Q: The target is the NAD-dependent epimerase/dehydratase domain-containing protein from Bacteria, and a minibinder of 71 residues is modelled against it.
Target sequence: MPVSEDDTVNPGGPLEWLVAAESRVLGAAGLRGLVVRPPMVYGDGAGPVAGLVSAARAAGVARYIDDGTNRWSTVHVRDLAVAYAMLLESDAAGVFHAADASPEPMATLFSAIGDVARVPVRSWSLAEARAAHGLMAGFLAMDAALDAAKLRRLGWTPRVGEALGGICGALRNPAQGYGAS
Starting binder sequence: MLSAFLKDISKHFKDVEIYKIKPKDYDEIIEKILSKLDKNTSVIATSTSDGDLFLLAYNKKTKKFDIYKLN

This is the structural model for those sequences.
């Protein structure tokens, strides 16, 4: 089974419960079922990017894989909450992505991580990353860009993410809680 | 404590209840929850990067919002 975008930096938990919930909800007769597959969530100190900052700080270096042109979609936690509220009030059904307009190249994201963690930014090969971190390295090498056009056509706009300059702007904004540890 | 996600989404609704359930059988508990919902209900299945599973159930007639956190 494919791993959802939300599982790219935190691969814990069995995928069985995710598949069961999605299938049951979409198939439930007499209910309006929706599935939301958010990408990497950030904001207010939340999301897996906090763990990436901590890991970079502990290692003394922030490393992205190869040339870091692989991209991850992201969404601010408050914009995601608006997306859920909008969908629950709508007549829409099915599967939706909720993502900022611009996926982040991993080299760009890790530059922001390096700034916050106050460590140098380096590259390494996928083979080197796998030797050090196993399967987790594969997630960091994935291209995980999402198209959120369905949700945007319903009128959703990620206003908080736009105001912050996306995940990289949020990482560099002390009020967002990534640098104060 | 209420996670940032639960806090943020709860602000959009007036009648919110949060249920924390640690099931041994996810299929069984999900089916039980869904069987109690009426046809005016919209349900979102979603997960967080922390591995939490949520069912977000909103009844458009009663305006009741029930959040089921399934770990």
């Amino acid at each position: 089974m494919p791993v959802s975008e939300d599982d790219t930096v935190n691969p814990g938990g069995p995928l069985e419960w995710l598949v069961a919930a999605e299938s049951r909800v979409l198939g439930a007769a007499g209910l309006r079922g929706l599935v939301v597959r958010p990408p990497m969530v950030y904001g207010d100190g939340a999301g897996p990017v906090a763990g990436l900052v901590s890991a970079a700080r502990a290692a003394g270096v922030a490393r992205y894989i190869d040339d870091g042109t692989n991209r991850w979609s992201t969404v601010h936690v408050r914009d995601l909450a608006v997306a859920y509220a909008m969908l629950l009030e709508s007549d829409a059904a099915g599967v939706f992505h909720a993502a900022d307009a611009s996926p982040e190249p991993m080299a760009t994201l890790f530059s922001a991580i390096g700034d916050v963690a106050r460590v140098p930014v380096r590259s390494w090969s996928l083979a080197e990353a796998r030797a050090a971190h196993g399967l987790m390295a594969g997630f960091l090498a994935m291209d995980a860009a999402l198209d959120a056009a369905k949700l945007r056509r319903l009128g959703w706009t990620p206003r908080v993410g736009e105001a912050l300059g996306g995940i990289c702007g949020a990482l560099r904004n002390p009020a967002q809680g990534y640098g104060a540890s | 404590m209420l996670s940032a996600f639960l806090k943020d989404i709860s602000k959009h609704f007036k009648d919110v209840e949060i249920y924390k359930i640690k099931p041994k059988d996810y299929d069984e508990i999900i089916e039980k929850i869904l069987s109690k919902l009426d046809k005016n209900t919209s349900v979102i299945a979603t997960s967080t990067s922390d591995g939490d599973l949520f069912l977000l159930a909103y009844n458009k007639k009663t305006k009741k919002f029930d959040i089921y956190k399934l770990n």
Everything said here about binding, structures and outcomes alike, is computed, a prediction and not a measurement. The first trial makes two replacements in the binder, F13L/D27P. F13 sits in the loop after helix 1 and D27 in helix 2. How does the pair do?

A: It is inferior by the score, so the starting design remains the best design so far. F13 packs on the target's A85 and L88, while L13 has no steady contact with the target. D27 forms a salt bridge with the target's R24, and P27 loses it. Nearby, the binder's H12 no longer packs on V82 and A85, and its L34 no longer packs on R24. A likely reason is that uncharged proline cannot pair with R24, but the two changes came together, so neither can be blamed alone.

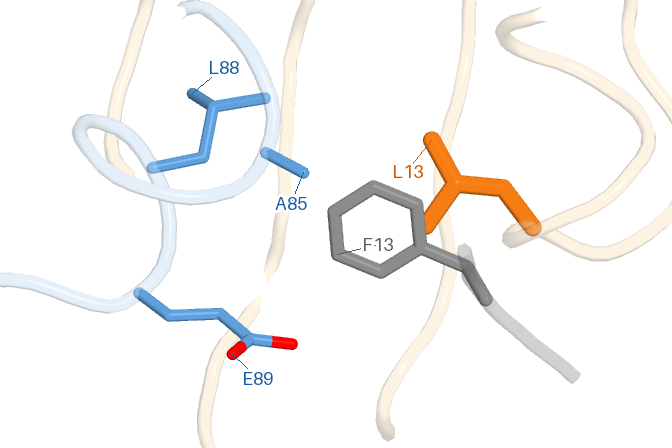
Close-up of F13L, with the old side chain in gray, the new one in orange and the target's A85, L88 and E89 in blue. Each close-up shows one of several predicted models, with close polar atoms joined by dashes; the text counts only contacts that most of the models share.

Q: Next is a single replacement near the start of helix 1, A4K, which puts a long, positively charged side chain where there was a small one. What happens?

A: The modelled interaction gets stronger, and A4K is carried forward into the best design so far. A4 makes only marginal contact with the target's V77. K4 instead forms a salt bridge with the target's D44, although it also lies close to R78, which has the same charge. The binder's F5 gains packing on V77 and A81, and F13 gains packing on E89, while H12, S42 and A45 each lose a contact. The attraction between K4 and negatively charged D44 probably outweighs the unfavorable closeness to R78.

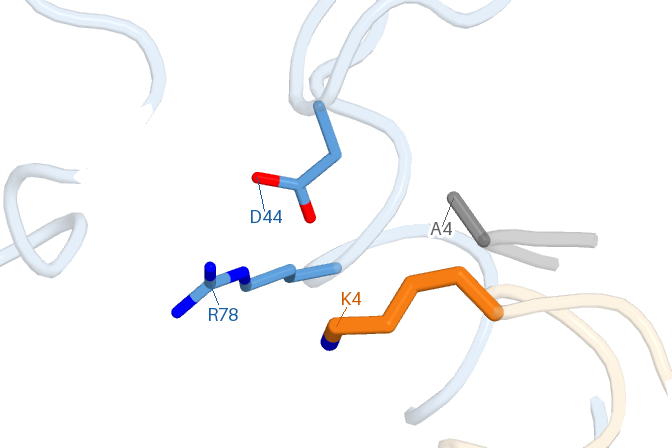
Close-up of A4K, showing the target's D44 and R78.

Q: With K4 in place, the following trial is F5R/E31Q. One replacement is in helix 1, the other in helix 2. Does the design hold up?

A: No, the double change is inferior by the score, and neither replacement is kept. F5 packs on a cluster of target residues, V77, L80, A81 and Y84; R5 keeps only a hydrogen bond to Y84. E31 has a salt bridge with the target's R24, whereas Q31 merely packs against it. The new K4 salt bridge with D44 disappears too. A charged arginine is probably a poor substitute for phenylalanine in this largely nonpolar cluster, though the trial cannot separate its effect from that of Q31.

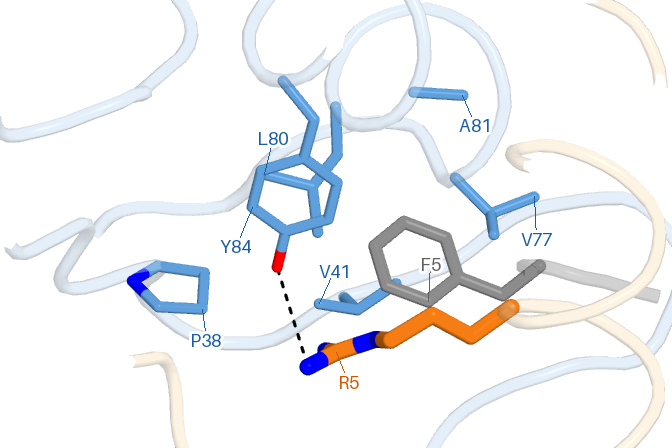
Close-up of F5R, showing the target's P38, V41, V77, L80, A81 and Y84.

Q: Helix 1 also carries I9. What does I9E do on its own?

A: It makes the modelled interaction weaker, so I9 stays. I9 packs on the target's A81 and Y84, and E9 retains only the contact with A81. The binder's L6 picks up packing on Y84, but K4 loses its salt bridge with D44 and F5 its contact with L80. The inference is that a negative charge suits this nonpolar spot badly.

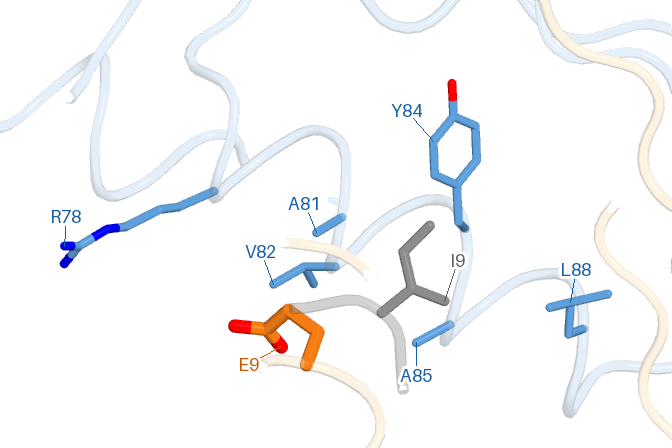
Close-up of I9E, showing the target's R78, A81, V82, Y84, A85 and L88.

Q: Now two replacements together, D27N/L56Y. D27 is the helix 2 residue met earlier, and L56 lies in strand 3. How do they fare as a pair?

A: The pair is superior by the score, and both replacements are carried forward. N27 exchanges the salt bridge with the target's R24 for a hydrogen bond to the same residue. At position 56, leucine and tyrosine both pack on the target's Y84. Elsewhere the exchanges are mixed: H12 gains packing on V82 and S42 on R32, while I9 loses A81 and F13 loses E89. These contacts do not clearly explain the gain. Tyrosine's aromatic ring may suit Y84 better, but nothing here isolates one replacement from the other.

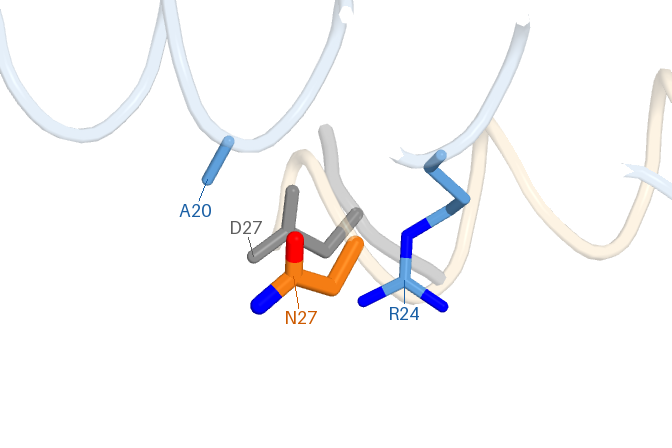
Close-up of D27N, showing the target's A20 and R24.

Q: The best design so far now has K4, N27 and Y56. E31 was changed earlier only alongside F5R. What does E31D do alone?

A: Very little: the score is about level, and E31 is retained. E31 both packs on the target's R24 and forms a salt bridge with it. The shorter D31 gives up the packing but keeps the salt bridge. Keeping the negative charge opposite R24 is the probable reason so little changes.

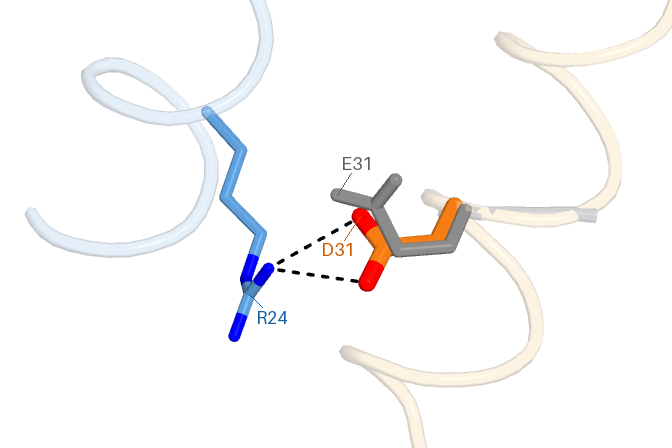
Close-up of E31D, showing the target's R24.

Q: Strand 2 runs alongside the target. What follows from S42A there, which removes a hydroxyl group?

A: No real change by the score, so S42 stays. The serine side chain hydrogen-bonds to the target's R32 and to the backbone of L88, and it packs on both residues. A42 keeps only the packing on L88. Meanwhile the backbone of the binder's N40 gains a hydrogen bond with the backbone of the target's G30, which may offset part of the loss.

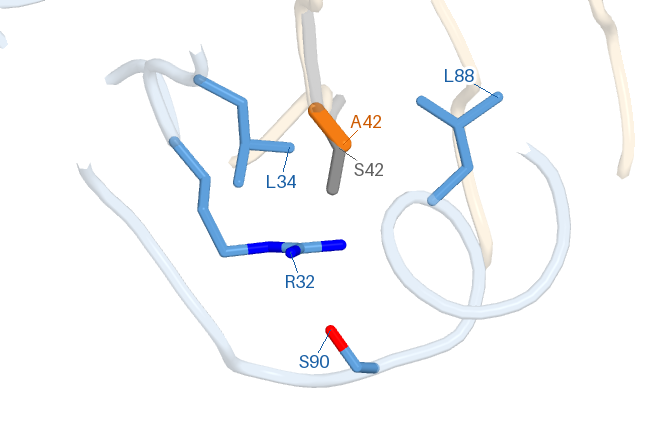
Close-up of S42A, showing the target's R32, L34, L88 and S90.

Q: Further along the same strand, S47L swaps a small polar residue for a larger nonpolar one. Which way does that go?

A: Neither way; the two designs come out nearly equal, and S47 is kept. S47 packs on the target's L18 and hydrogen-bonds to E22. L47 still packs on L18 but loses the hydrogen bond. The binder's A45 also loses its packing on E22, and L53 its packing on W17. Leucine's larger nonpolar surface beside L18 possibly makes up for these losses, though the contacts do not show it directly.

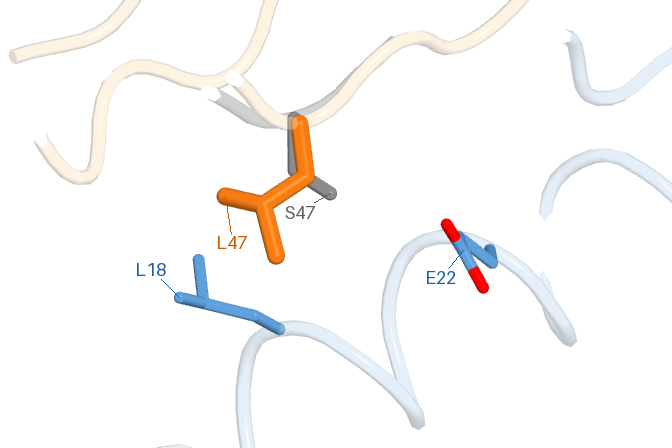
Close-up of S47L, showing the target's L18 and E22.

Q: Back in helix 2, what about I30V, a trim of a single carbon?

A: The modelled interaction is essentially unchanged, and I30 remains. Isoleucine packs on the target's A21 and R24, while V30 packs only on R24. The two side chains are close in size and both nonpolar, which probably explains the small effect.

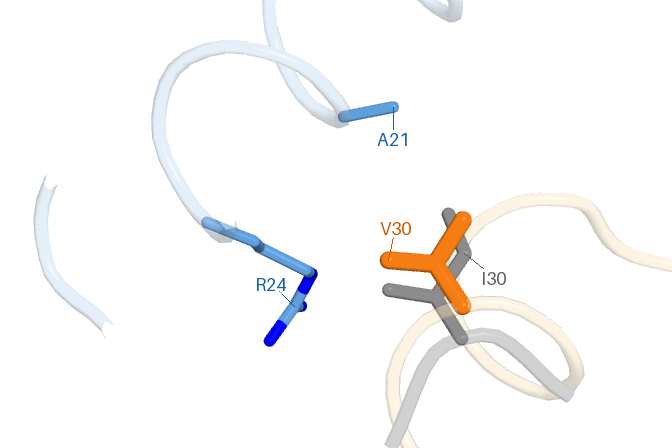
Close-up of I30V, showing the target's A21 and R24.

Q: D8 in helix 1 lies near the target's D44, and both are negatively charged. What comes of D8L?

A: The result is a near tie, so D8 is not replaced. L8 removes the unfavorable closeness of like charges and packs on the target's V77 and R78. Against that, the binder's E31 loses its packing on R24. On paper this looks like a net benefit, and the contacts do not explain why the score fails to move.

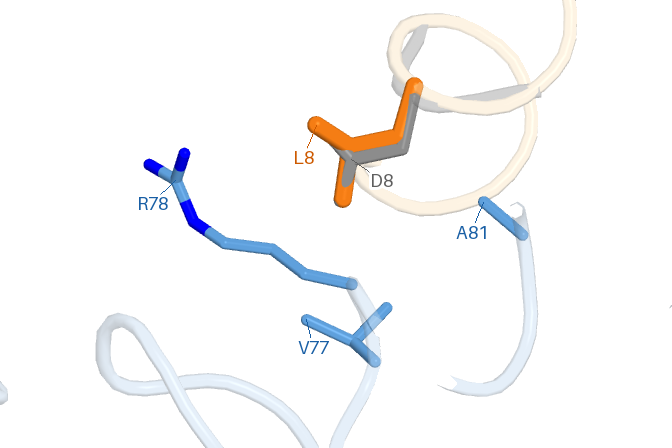
Close-up of D8L, showing the target's V77, R78 and A81.

Q: F13 returns, this time with a replacement that keeps the ring and adds a hydroxyl: F13Y. Is it better or worse?

A: It is inferior by the score, and F13 stays. F13 packs on the target's A85 and L88. Y13 loses both contacts and forms a hydrogen bond to E89 instead, while the binder's Y58 loses its own hydrogen bond to that residue. A polar contact at E89 seemingly does not repay the lost nonpolar packing.

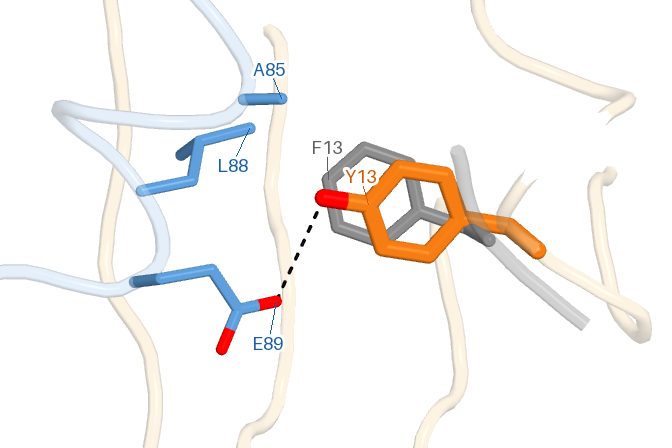
Close-up of F13Y, showing the target's A85, L88 and E89.

Q: I30V now comes back with a partner, N40G, in the loop before strand 2. What does I30V/N40G give?

A: Again there is no meaningful difference, and neither replacement is adopted. V30 has only slight contact with the target's A21 and R24. N40 has no steady contact with the target, whereas G40 forms a hydrogen bond, backbone to backbone, with G30. The binder's S42 loses its packing on R32. The new backbone contact may balance the weaker packing, but the pair leaves the separate effects unresolved.

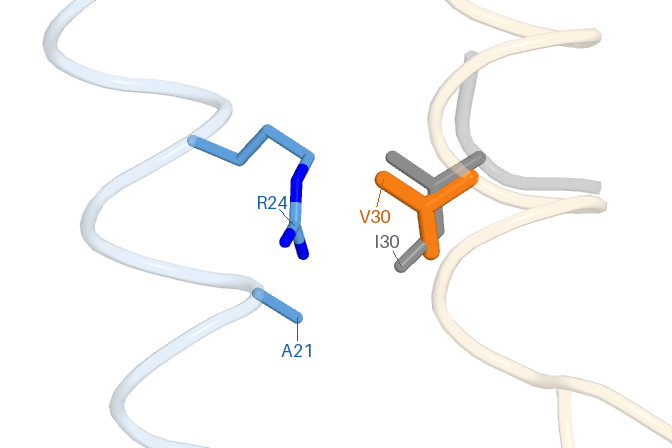
Close-up of I30V, made together with N40G, showing the target's A21 and R24.

Q: The same glycine is then paired with a change at the helix 2 tyrosine: Y26H/N40G. Does it alter the score?

A: Not noticeably, so the best design so far stands. Both Y26 and H26 pack on the target's W17, and G40 again pairs with the backbone of G30. The binder's I30 moves its packing from R24 to W17, L53 gains L18, K39 gains G30, and S42 loses R32. Histidine is also aromatic, which probably helps it stand in for tyrosine beside W17.

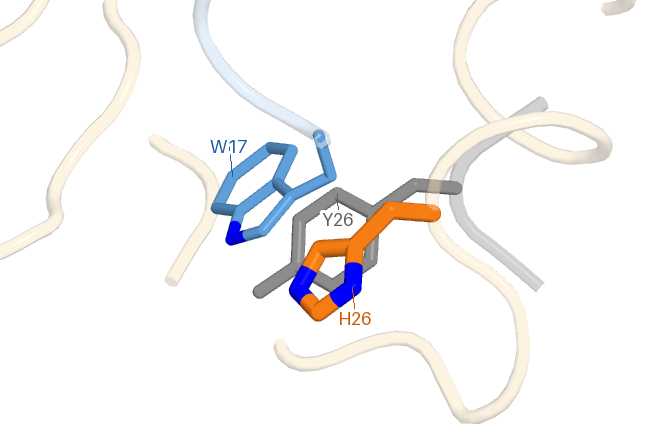
Close-up of Y26H, made together with N40G, showing the target's W17.

Q: And D8L/N40G, which joins two replacements already seen in other trials?

A: This one is level as well, and D8 and N40 both stay. L8 packs on the target's V77 and R78 and no longer places a negative charge near D44. G40 makes its backbone hydrogen bond with G30. Two seemingly useful changes in contact therefore bring no predicted gain, and the contacts do not say why.

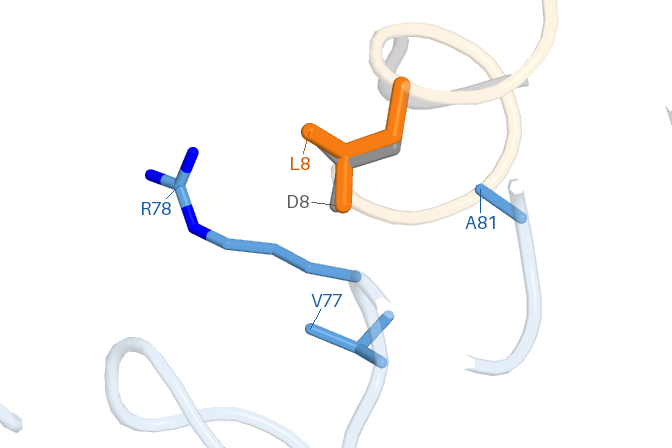
Close-up of D8L, made together with N40G, showing the target's V77, R78 and A81.

Q: K60 sits in the loop after strand 3. What does K60R do, given that both side chains are positively charged?

A: It leaves the score about where it was, and K60 is kept. Either side chain forms a salt bridge with the target's D91 and hydrogen bonds to the backbone of E89 and S90, and either lies close to the like-charged R32. Arginine loses the packing on E89, and the binder's Y58 loses its hydrogen bond there. The shared positive charge is the likeliest reason for the similar result.

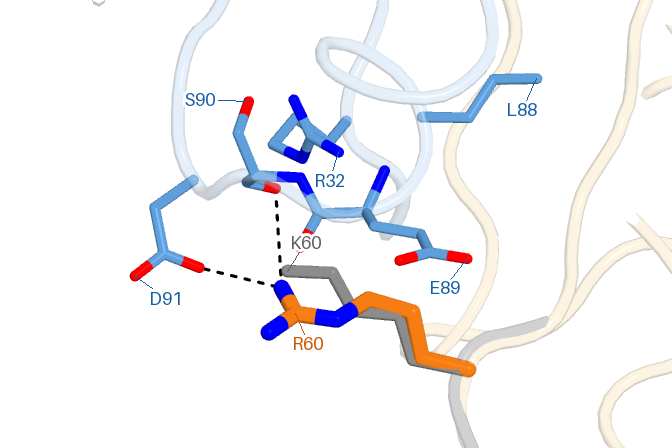
Close-up of K60R, showing the target's R32, L88, E89, S90 and D91.

Q: The next trial enlarges two side chains at once, L34F/A45F, one in helix 2 and one in strand 2. What is the effect?

A: The modelled interaction gets much weaker, and both replacements are dropped. Yet the contacts look ample. F34 still packs on the target's V25 and L31 and exchanges R24 for A28. F45 adds L18 and A21 to the E22 and V25 that A45 already touches, and the strand's backbone hydrogen bonds with L34 and V36 remain. Some packing by the binder's I30, S42 and V43 is lost, but that hardly accounts for so large a drop. The added bulk may fit poorly, and the trial does not show which phenylalanine matters more.

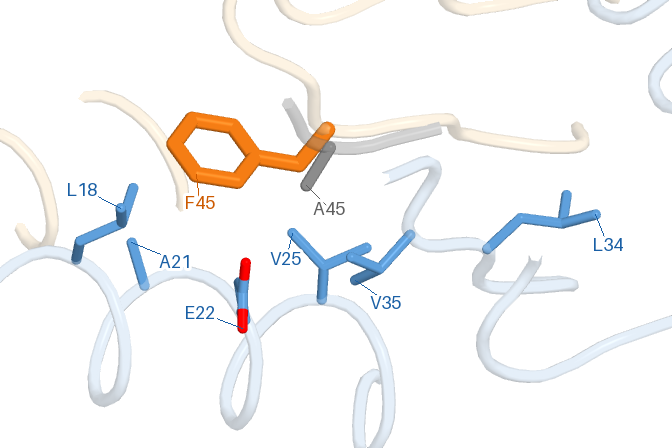
Close-up of A45F, showing the target's L18, A21, E22, V25, L34 and V35.

Q: Which design is the overall best, then?

A: It is the one carrying A4K/D27N/L56Y, and by the score it is far superior to the starting design.
Final binder sequence: MLSKFLKDISKHFKDVEIYKIKPKDYNEIIEKILSKLDKNTSVIATSTSDGDLFLYAYNKKTKKFDIYKLN

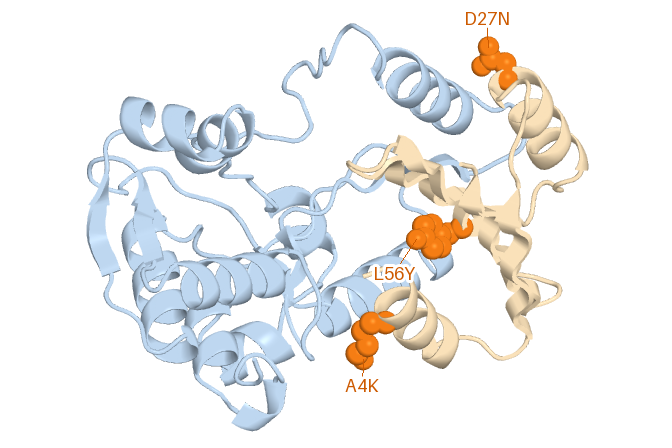
The whole final complex, with the target in pale blue, the binder in pale orange and the side chains that differ from the start as orange spheres.

Q: What does this target want from a binder?

A: The predictions favor a nonpolar face on helix 1, set against the target's V77, L80, A81, Y84, A85 and L88. I9 and F13 have the clearest support: I9E and F13Y each weaken the modelled interaction alone. F5 probably belongs with them, though F5R was tried only alongside E31Q. At the edge of this face, a positive charge at position 4 is favored, where K4 can meet D44.

Helix 2 faces R24. A negative charge at position 31 is a sound choice, since aspartate does as well as glutamate; glutamine remains unresolved. At position 27, asparagine is part of a winning pair and proline part of a losing one, so the preference is tentative. The same caution applies to Y56 beside Y84. An aromatic residue at position 26 suits W17, with tyrosine and histidine about equal in the one comparison available.

Strand 2 lines up with the target's R32, L34 and V36 through backbone hydrogen bonds, and a positive charge at position 60, lysine or arginine, suits D91.

Other positions are forgiving: valine at 30, alanine at 42, leucine at 47 and leucine at 8 all leave the score about level, as does glycine at 40 in every pair tried.

What to avoid is charge or added polarity within the nonpolar face of helix 1, and phenylalanine at 34 and 45 together. That last case also teaches that more contacts do not guarantee a better predicted result.